Nanobody Substitutions Against an Alphaproteobacterial Plasmid Stabilization System Protein

The target is a plasmid stabilization system protein from Alphaproteobacteria.

Target sequence: MTPKAVIFTPEALQDISDIYDWISSQGGAAIAASYLTRLESYCLCFDLLPERGSLRHDLRKGLRVTSFERRITLTSVVTQTEVIFVRLFRRGRDWEALVRTETD

Starting nanobody (VHH), the first template: EVQLVESGGGVVQPGGSLRLSCVASRIPYGLYFMAWYRQTPGNQRDWLATIGLFGGTAYADSVKGRFTVSRDNAKNTVYLQMNSLRPEDTALYYCRDLTSGYWGQGTLVTVSS

Here is the predicted structure of the unmutated complex.
């Protein structure tokens, strides 16, 4: 099985930065850095298991929604060669509403 | 626009080592996820490794255990340490900023048998 390339949109990268800031405000920089290292490695493991989570075509064609440690909602789309992380949302955000307002 | 410059390529004997560098400039946001790829003539670019801002990494099976990606955020530089090189590692090596999708110019690695 050939691994897919894991790609992040600019919006997903901003989401990750915002998650770092939020965790840092809750538990400090060391906890945030450790959590982000694990989150990054988790996202990167989609290279071999790209079709995780639930399909939510109702929100966007081909969109998959997955949870990391029940604290981060991950949204992605899968092509033949890539897994593209579209957005990441921390617990407590109304991520469905946000996805709908980004059109389609 | 992000500008990426790879360096460190060269000719090395089988079993040898090289360290490639990718220096980024014109980055209003900093380097987040950066990746290394390689390309042989007539083929698509093959993904090798990715590193996140906080040090999360992933590697293609063909290089796992032999290649190590790392970064120095103060220098906006990403590295690929290549050990136990084989003739099949001969290729043009590229870094890529996964946010913008931009590629560097590539640096040639030749492993002569």
């Amino acid at each position: 099985m050939t691994p897919k390339a894991v790609i992040f949109t600019p919006e997903a990268l901003q989401d990750i930065s915002d998650i770092y800031d939020w965790i840092s405000s809750q538990g400090g920089a060391a906890i945030a850095a450790s959590y982000l290292t694990r989150l990054e490695s988790y996202c990167l493991c989609f290279d071999l298991l790209p079709e995780r989570g639930s399909l939510r075509h109702d929100l966007r064609k081909g969109l998959r929604v997955t949870s990391f440690e029940r604290r981060i909602t991950l949204t992605s789309v899968v092509t033949q060669t890539e897994v593209i992380f579209v957005r990441l949302f921390r617990r407590g955000r109304d991520w469905e509403a946000l996805v709908r307002t980004e059109t389609d | 626009e992000v500008q990426l410059v790879e360096s460190g390529g060269g000719v090395v004997q089988p079993g040898g080592s090289l360290r490639l560098s990718c220096v980024a400039s014109r980055i209003p946001y900093g380097l987040y996820f950066m990746a290394w790829y390689r390309q042989t003539p007539g083929n698509q670019r093959d993904w090798l490794a990715t590193i996140g801002l906080f040090g999360g990494t992933a590697y293609a099976d063909s290089v796992k255990g032999r290649f190590t990606v790392s970064r120095d955020n103060a220098k906006n530089t990403v590295y690929l340490q290549m050990n136990s090189l084989r003739p099949e590692d001969t290729a043009l090596y590229y870094c890529r900023d996964l946010t913008s999708g931009y590629w560097g110019q590539g640096t040639l690695v030749t492993v002569s048998s």

All structures and binding outcomes reported here are computed, not measured. Residues are numbered sequentially along each chain shown.

1. The first candidate carries Thr50 to Leu, in the binder's CDR2. In the template, Thr50 rests against the target's Leu44, a helix residue. The Thr50 to Leu substitution is predicted to reduce affinity for the target, so Thr50 stays. The model gives no reliable placement for the variant, so its new contacts cannot be read. Leu is bulkier than Thr, and a shortage of room beside Leu44 is a possible reason.

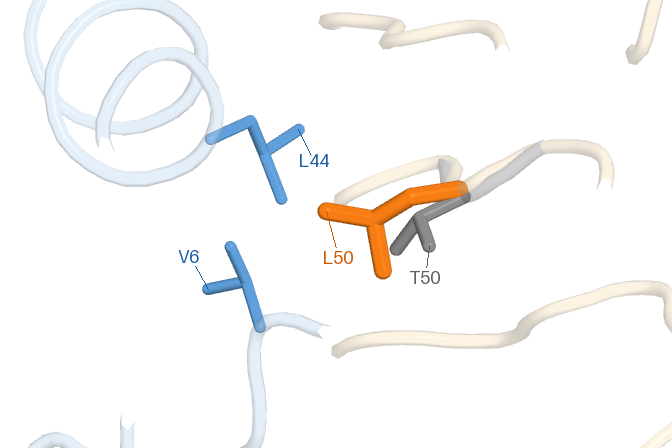
Thr50 to Leu laid onto the earlier design's pose, with the old side chain in gray, the new one in orange and target residues Val6 and Leu44 in blue. Here and below, any dashes link polar atoms that lie close in one sampled model; only those that persist from model to model count as bonds in the text.

2. This candidate changes Gly52 to Arg, also in CDR2. Gly52 has no side chain and makes only slight contact with the target's Glu40. Per the model, binding after Gly52 to Arg, relative to the template, moves downward, and Gly52 is retained. No dependable pose is available for the variant. Arg could in principle pair with the acidic Glu40, so charge does not account for the loss; the sheer size of the new side chain may.

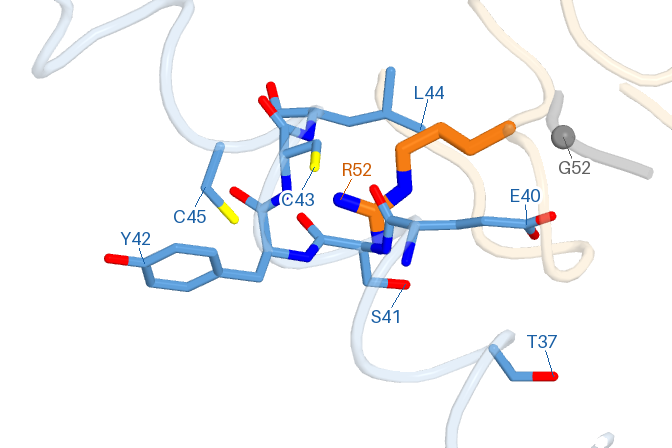
Gly52 to Arg laid onto the earlier design's pose, with target residues Thr37, Glu40, Ser41, Tyr42, Cys43, Leu44 and Cys45.

3. Phe54 to Tyr is the next substitution. Phe54, in CDR2, lies against the target's Tyr20, Leu36 and Glu40, while its backbone hydrogen-bonds to Thr37 and Glu40. The Phe54 to Tyr variant probably binds more strongly, by the model's estimate, and Tyr54 enters the template. Every earlier contact persists, and the side chain now also meets the target's Ala33. Tyr keeps the aromatic ring and adds a polar hydroxyl, which plausibly suits a surface that mixes greasy and polar residues.

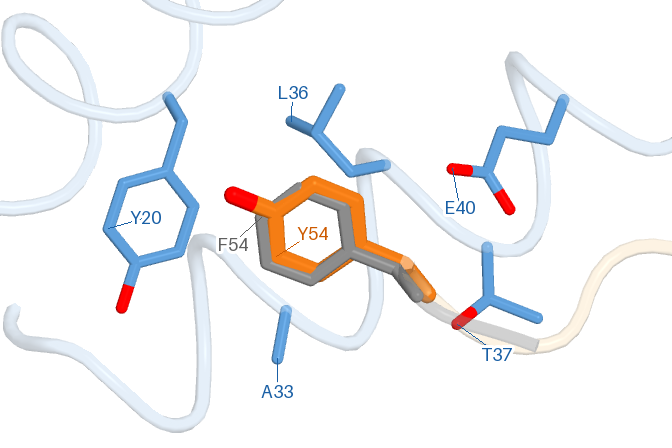
Phe54 to Tyr, with target residues Tyr20, Ala33, Leu36, Thr37 and Glu40.

4. The fourth candidate replaces Tyr32 with Phe in CDR1. Tyr32 packs against the target's Leu13, on a helix. Flag on Tyr32 to Phe: possible affinity loss, as predicted, and Tyr32 is kept. Phe32 still packs against Leu13, so the listed contacts do not explain the result. The only chemical difference is the missing hydroxyl, which suggests that some polarity is useful here.

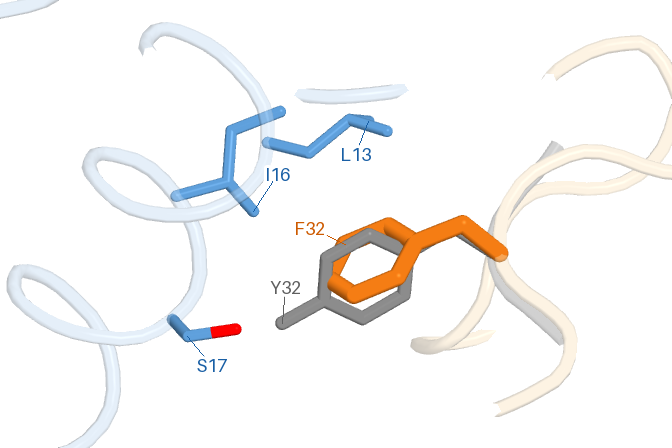
Tyr32 to Phe, with target residues Leu13, Ile16 and Ser17.

5. Two CDR2 substitutions are made together: Leu53 to Glu and Tyr54 to Val. The backbone of Leu53 hydrogen-bonds to the target's Glu40. Tyr54 covers Tyr20, Ala33, Leu36 and Glu40, and its backbone bonds to Thr37 and Glu40. The pair appears strongly detrimental to predicted binding, and neither change is carried forward. The variant has no trustworthy pose. Glu53 would bring negative charge near Glu40, and Val54 gives up the aromatic ring; either could contribute, and the pair does not separate them.

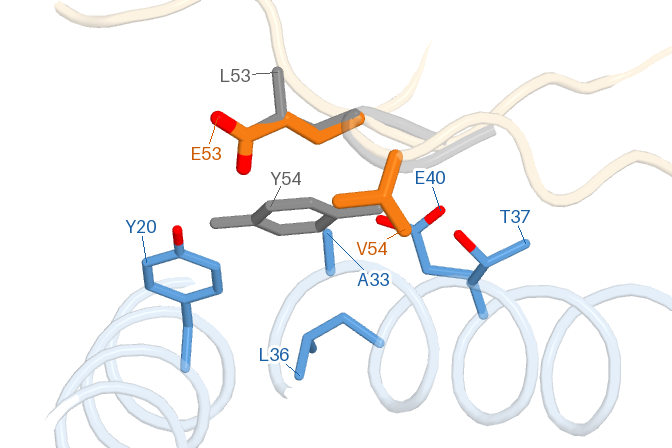
Leu53 to Glu and Tyr54 to Val laid onto the earlier design's pose, with target residues Tyr20, Ala33, Leu36, Thr37 and Glu40.

6. Gly55 to Gln and Thr57 to Leu are combined in this candidate, both in CDR2. Gly55 hydrogen-bonds through its backbone to the target's Glu40, and Thr57 only grazes Ser41 and Leu44. In short, Gly55 to Gln with Thr57 to Leu, set against the template: predicted worse. Both original residues remain. The model does not settle on a pose for the variant. Both new side chains are larger than the old ones, so crowding is a reasonable guess, though the share of each is unknown.

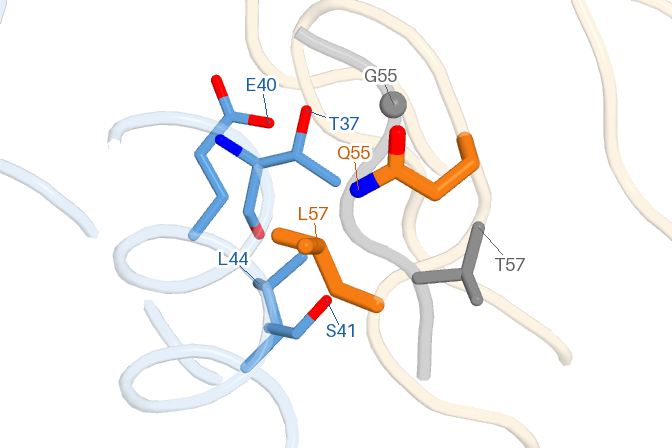
Gly55 to Gln and Thr57 to Leu laid onto the earlier design's pose, with target residues Thr37, Glu40, Ser41 and Leu44.

7. The next pair is Leu53 to Arg and Thr57 to Val. As before, Leu53 contributes a backbone hydrogen bond to Glu40, and Thr57 makes marginal contact with Ser41 and Leu44. The paired substitution is predicted to enhance affinity for the target, and both changes join the template. Arg53 keeps the backbone bond to Glu40, Val57 gains one from its own backbone to Ser41, and Tyr54 now also reaches Ile16. Positive charge near Glu40 may help, but the two effects are not isolated.

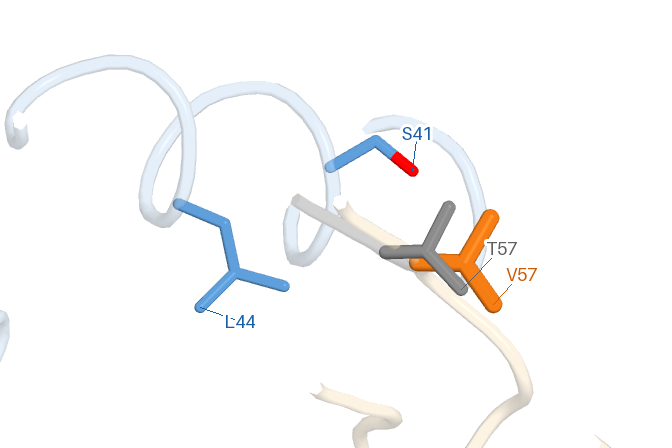
The Thr57 to Val part of the pair, with target residues Ser41 and Leu44.

8. Ala58 to Asn is tested at the far end of CDR2. Ala58 packs on the target's Leu44 and offers no polar group. Per the model, binding after Ala58 to Asn, relative to the template, moves upward, and Asn58 is adopted. The Asn side chain still packs on Leu44 and adds hydrogen bonds to that residue's backbone and to Asp47. A polar amide beside an acidic residue and an exposed backbone group is a plausible source of the gain.

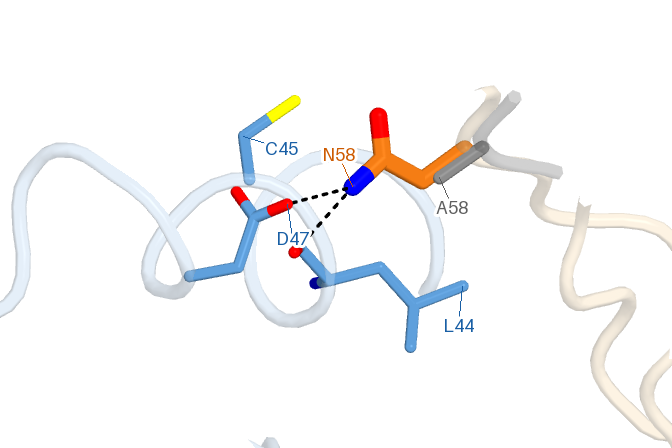
Ala58 to Asn, with target residues Leu44, Cys45 and Asp47.

9. Position 50 is revisited with Thr50 to Ala. Thr50 still sits against the target's Leu44. The Thr50 to Ala variant probably binds more strongly, according to the prediction, and Ala50 becomes part of the template. Ala50 retains the contact with Leu44, while the neighboring Asn58 now packs on Cys45 as well. Ala is smaller than Thr, and together with the predicted loss for Leu50 this points to a tight spot that prefers a small residue.

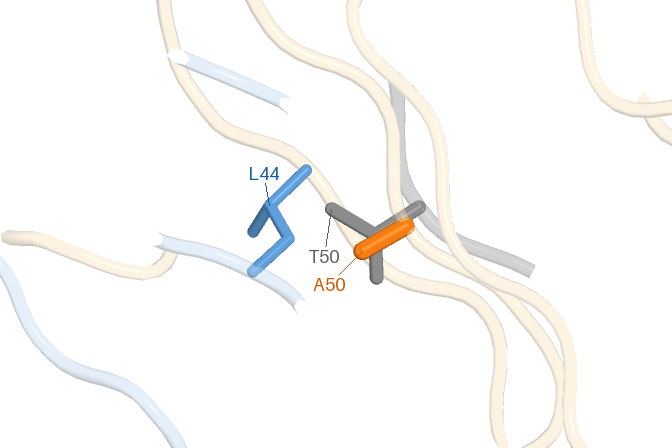
Thr50 to Ala, with target residue Leu44.

10. This candidate changes Tyr32 to His. In the current template, Tyr32 packs on the target's Leu13 and Ile16. Flag on Tyr32 to His: possible no-op for affinity, with the prediction about level, and the template keeps Tyr32. His32 touches the same two residues. It is also an aromatic ring with a polar group, which may be why it substitutes for Tyr where Phe is predicted to fall short.

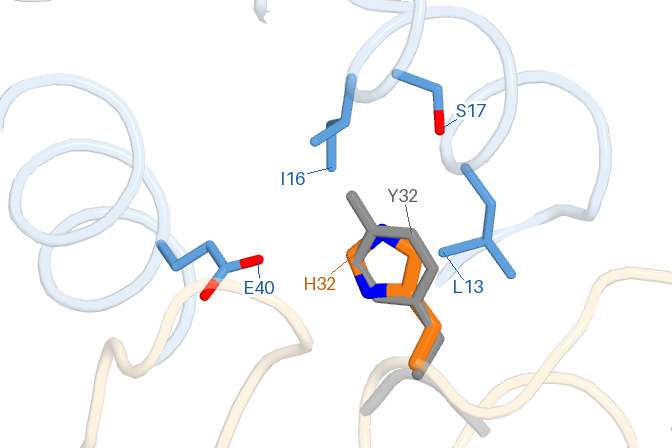
Tyr32 to His, with target residues Leu13, Ile16, Ser17 and Glu40.

11. Tyr54 to Arg places a charged chain at the center of CDR2. Tyr54 packs on the target's Ile16, Tyr20, Leu36 and Glu40, with backbone hydrogen bonds to Thr37 and Glu40. The substitution appears severely detrimental to predicted binding, and Tyr54 stays. No pose can be relied on for the variant. Arg could be attracted to Glu40, but it lacks an aromatic ring to cover the hydrophobic neighbors, which likely matters more.

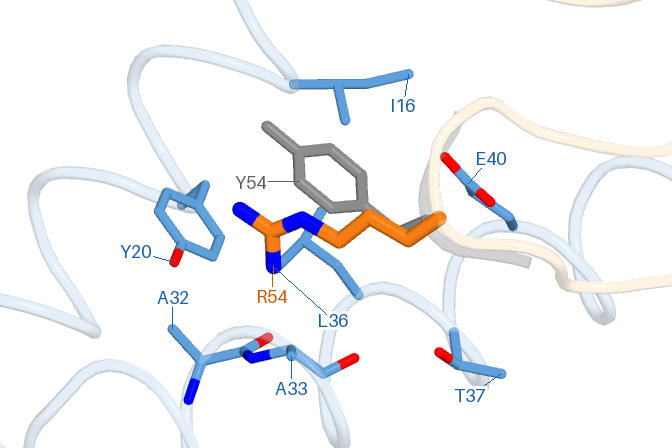
Tyr54 to Arg laid onto the earlier design's pose, with target residues Ile16, Tyr20, Ala32, Ala33, Leu36, Thr37 and Glu40.

12. Phe33 to Leu alters CDR1. Phe33 is in contact with five target residues: Phe8 on a strand, and Leu13, Ile16, Glu40 and Leu44 on helices. In brief, Phe33 to Leu against the template: predicted far worse, and Phe33 is retained. Leu33 keeps only Phe8 and Leu44. Tyr32 gains a hydrogen bond to Glu40 and Trp47 a contact with Pro3, but Tyr29 leaves Leu13, and Leu98 and Thr99 both lose hydrogen bonds to the Phe8 backbone. The smaller, non-aromatic side chain probably fills the site poorly.

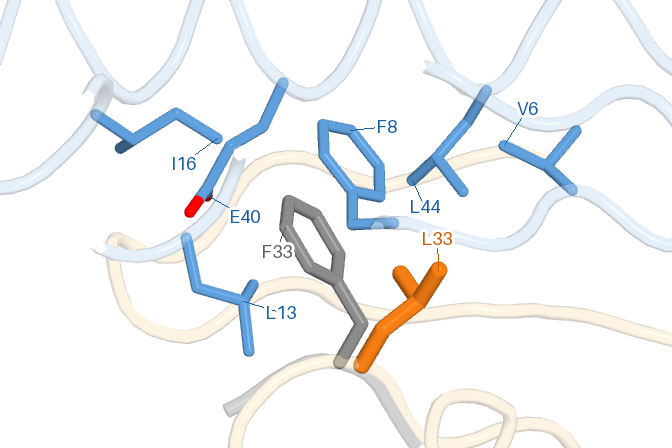
Phe33 to Leu, with target residues Val6, Phe8, Leu13, Ile16, Glu40 and Leu44.

13. Ile51 to Pro is a change within CDR2 at a residue that makes only faint contact with the target's Leu44. The substitution is predicted to reduce affinity for the target by a large margin, and Ile51 remains. The variant yields no pose worth interpreting. Because so little direct contact is at stake, the likelier cause is the rigid ring of Pro, which restricts the backbone and could disturb the loop around it.

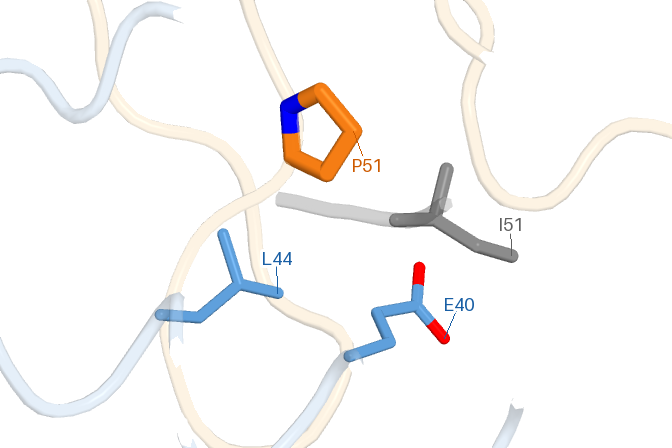
Ile51 to Pro, with target residues Glu40 and Leu44.

14. Ala50 to Gly removes the last side-chain carbon at position 50, where Ala50 packs on the target's Leu44. Per the model, binding after Ala50 to Gly, relative to the template, moves neither up nor down to any clear degree, and Ala50 is kept. Gly50 has only a trace of contact with Leu44, while Arg53 gains a side-chain hydrogen bond to Ser17. The new bond may offset the lost packing.

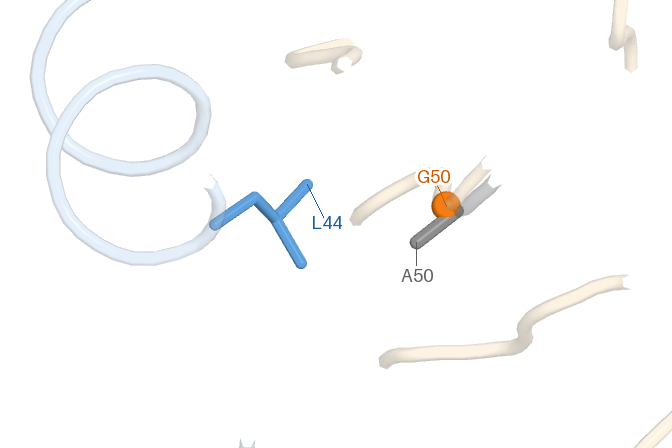
Ala50 to Gly, with target residue Leu44.

15. Gly52 to Ser and Asn58 to Met are introduced together. Gly52 lies close to the target's Glu40 and Leu44 with little real contact. Asn58 packs on Leu44 and Cys45 and hydrogen-bonds to the Leu44 backbone and to Asp47. The double variant probably binds far less strongly, in the model's view, and both original residues stay. Its pose is too uncertain to read. Met cannot replace the hydrogen bonds of the Asn amide, a likely factor, although the contribution of Ser52 is not separated.

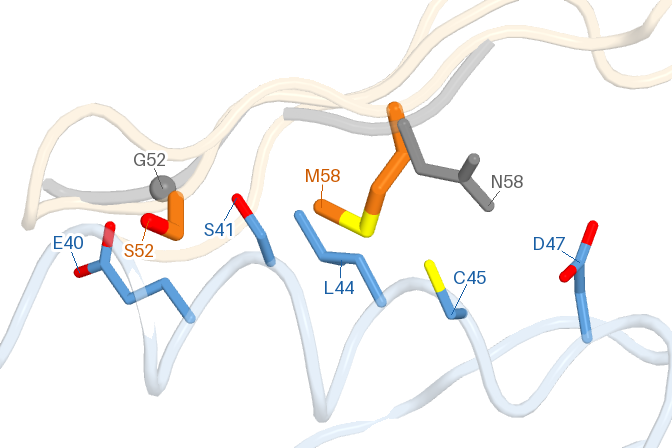
Gly52 to Ser and Asn58 to Met laid onto the earlier design's pose, with target residues Glu40, Ser41, Leu44, Cys45 and Asp47.

16. Tyr29 to Phe removes one hydroxyl from CDR1. Tyr29 packs on the target's Leu13. Flag on Tyr29 to Phe: possible affinity loss, as predicted, and Tyr29 is retained. Phe29 no longer packs on Leu13 and only skims Pro10, and Thr99 in CDR3 lets go of Phe8. The lost contacts fit the outcome, but why so small a change shifts them is not evident.

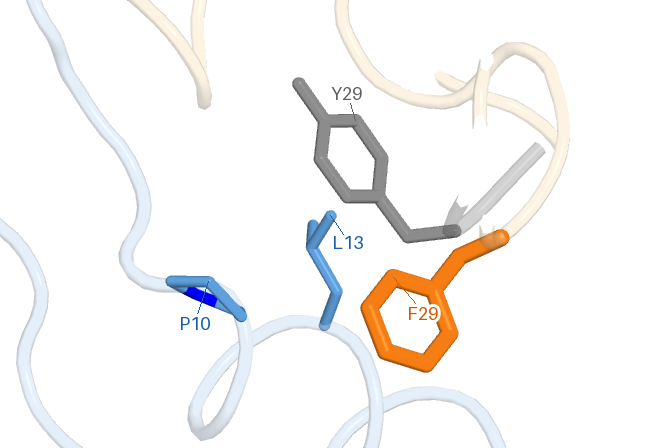
Tyr29 to Phe, with target residues Pro10 and Leu13.

17. Tyr32 to Asp puts a negative charge in place of the ring that packs on the target's Leu13 and Ile16. The substitution appears detrimental to predicted binding, and the template keeps Tyr32. Asp32 holds on to Leu13 but not Ile16, and Thr99 loses Phe8. Arg53 gains a side-chain hydrogen bond to the Leu13 backbone, evidently without compensating. A small charged group is a poor match for hydrophobic Leu13 and Ile16, which probably underlies the loss.

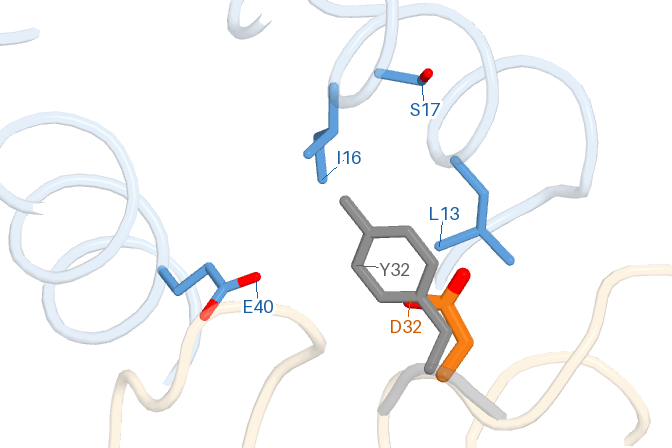
Tyr32 to Asp, with target residues Leu13, Ile16, Ser17 and Glu40.

18. Phe33 to Pro is paired with Gly55 to Tyr. Phe33 spans the target's Phe8, Leu13, Ile16, Glu40 and Leu44, and Gly55 supplies a backbone hydrogen bond to Glu40. In summary, Phe33 to Pro with Gly55 to Tyr, compared with the template: predicted far worse, so neither is adopted. Pro33 reaches only Phe8 and Leu13, whereas Tyr55 preserves the backbone bond. Trp47 gains Asp47, but Tyr29 loses Leu13 and Thr99 loses Phe8. The reduced reach of Pro33 is a likely contributor; the role of Tyr55 is unresolved.

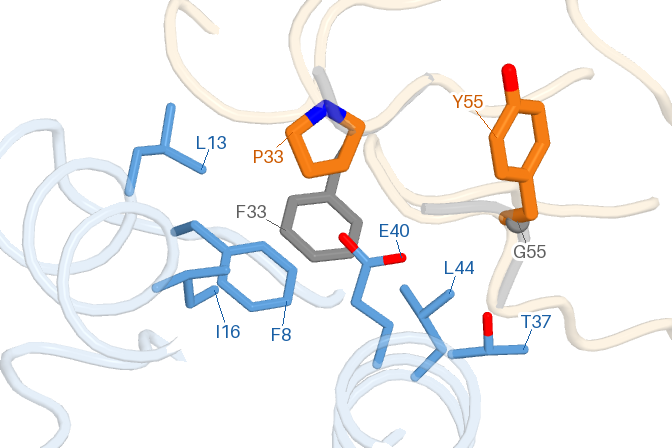
Phe33 to Pro and Gly55 to Tyr, with target residues Phe8, Leu13, Ile16, Thr37, Glu40 and Leu44.

19. Gly56 to Tyr in CDR2 is combined with Leu98 to Arg in CDR3. Gly56 hydrogen-bonds through its backbone to the target's Glu40, and Leu98 pairs backbone to backbone with Phe8. Together, the substitutions are predicted to reduce affinity for the target greatly, and the template is unchanged. Tyr56 keeps its bond and packs on Glu40, Ser41 and Leu44. Arg98, however, has only loose contacts around the Phe8 strand, and Ala50, Gly55 and Val57 lose theirs. A charged chain among mostly hydrophobic residues may be unfavorable, but the two changes are not separated.

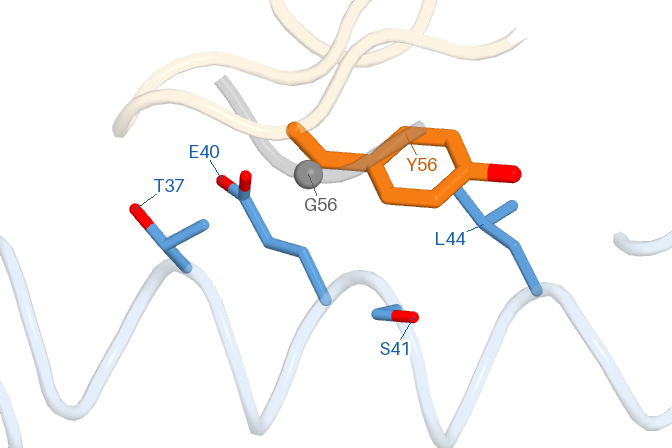
The Gly56 to Tyr part of the pair, with target residues Thr37, Glu40, Ser41 and Leu44.

The best design overall is the template set by Thr50 to Ala. It also carries Leu53 to Arg, Phe54 to Tyr, Thr57 to Val and Ala58 to Asn, and its predicted binding is far better than that of the starting nanobody.

Final design: EVQLVESGGGVVQPGGSLRLSCVASRIPYGLYFMAWYRQTPGNQRDWLAAIGRYGGVNYADSVKGRFTVSRDNAKNTVYLQMNSLRPEDTALYYCRDLTSGYWGQGTLVTVSS

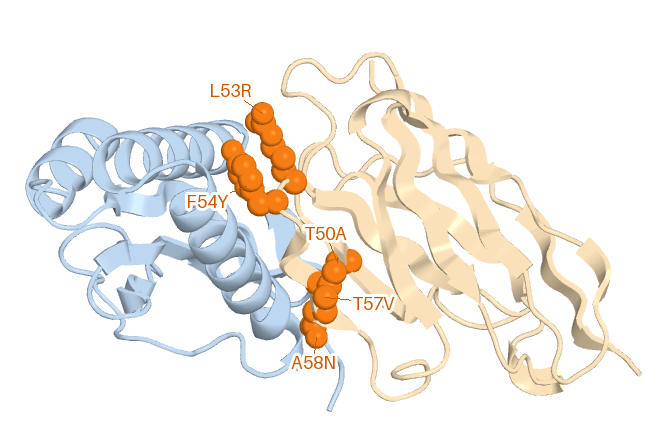
The whole final complex, with the target in pale blue, the binder in pale orange and the side chains that differ from the start as orange spheres.

For this target, the predictions favor a binder that lays aromatic side chains over a largely hydrophobic helical surface and places polar groups at its edges. Positions 33 and 54 carry much of the interface. Phe33 bridges the Phe8 strand and the helices, and Leu is a poor replacement. Position 54 favors Tyr over Phe, and Arg there is strongly disfavored. Position 32 favors an aromatic ring with a polar group: Tyr and His are about equal, while Phe and Asp fall behind. Tyr29 is preferred to Phe.

In CDR2, position 50 favors a small residue, with Ala and Gly about level and Leu disfavored. Asn58 suits the Leu44 backbone and Asp47. Arg53 and Val57 are favored as a pair, so their separate merits remain open. Gly52 is best not replaced by Arg, and Ile51 not by Pro. Gly55 and Gly56 supply backbone hydrogen bonds to Glu40; larger residues there appear only in losing combinations, so caution is warranted rather than a firm rule. The same doubt applies to Glu53, Met58 and Arg98. Overall, the predictions advise against bulk at position 50, charge in place of the aromatic rings at 32 and 54, and the loss of the ring at 33.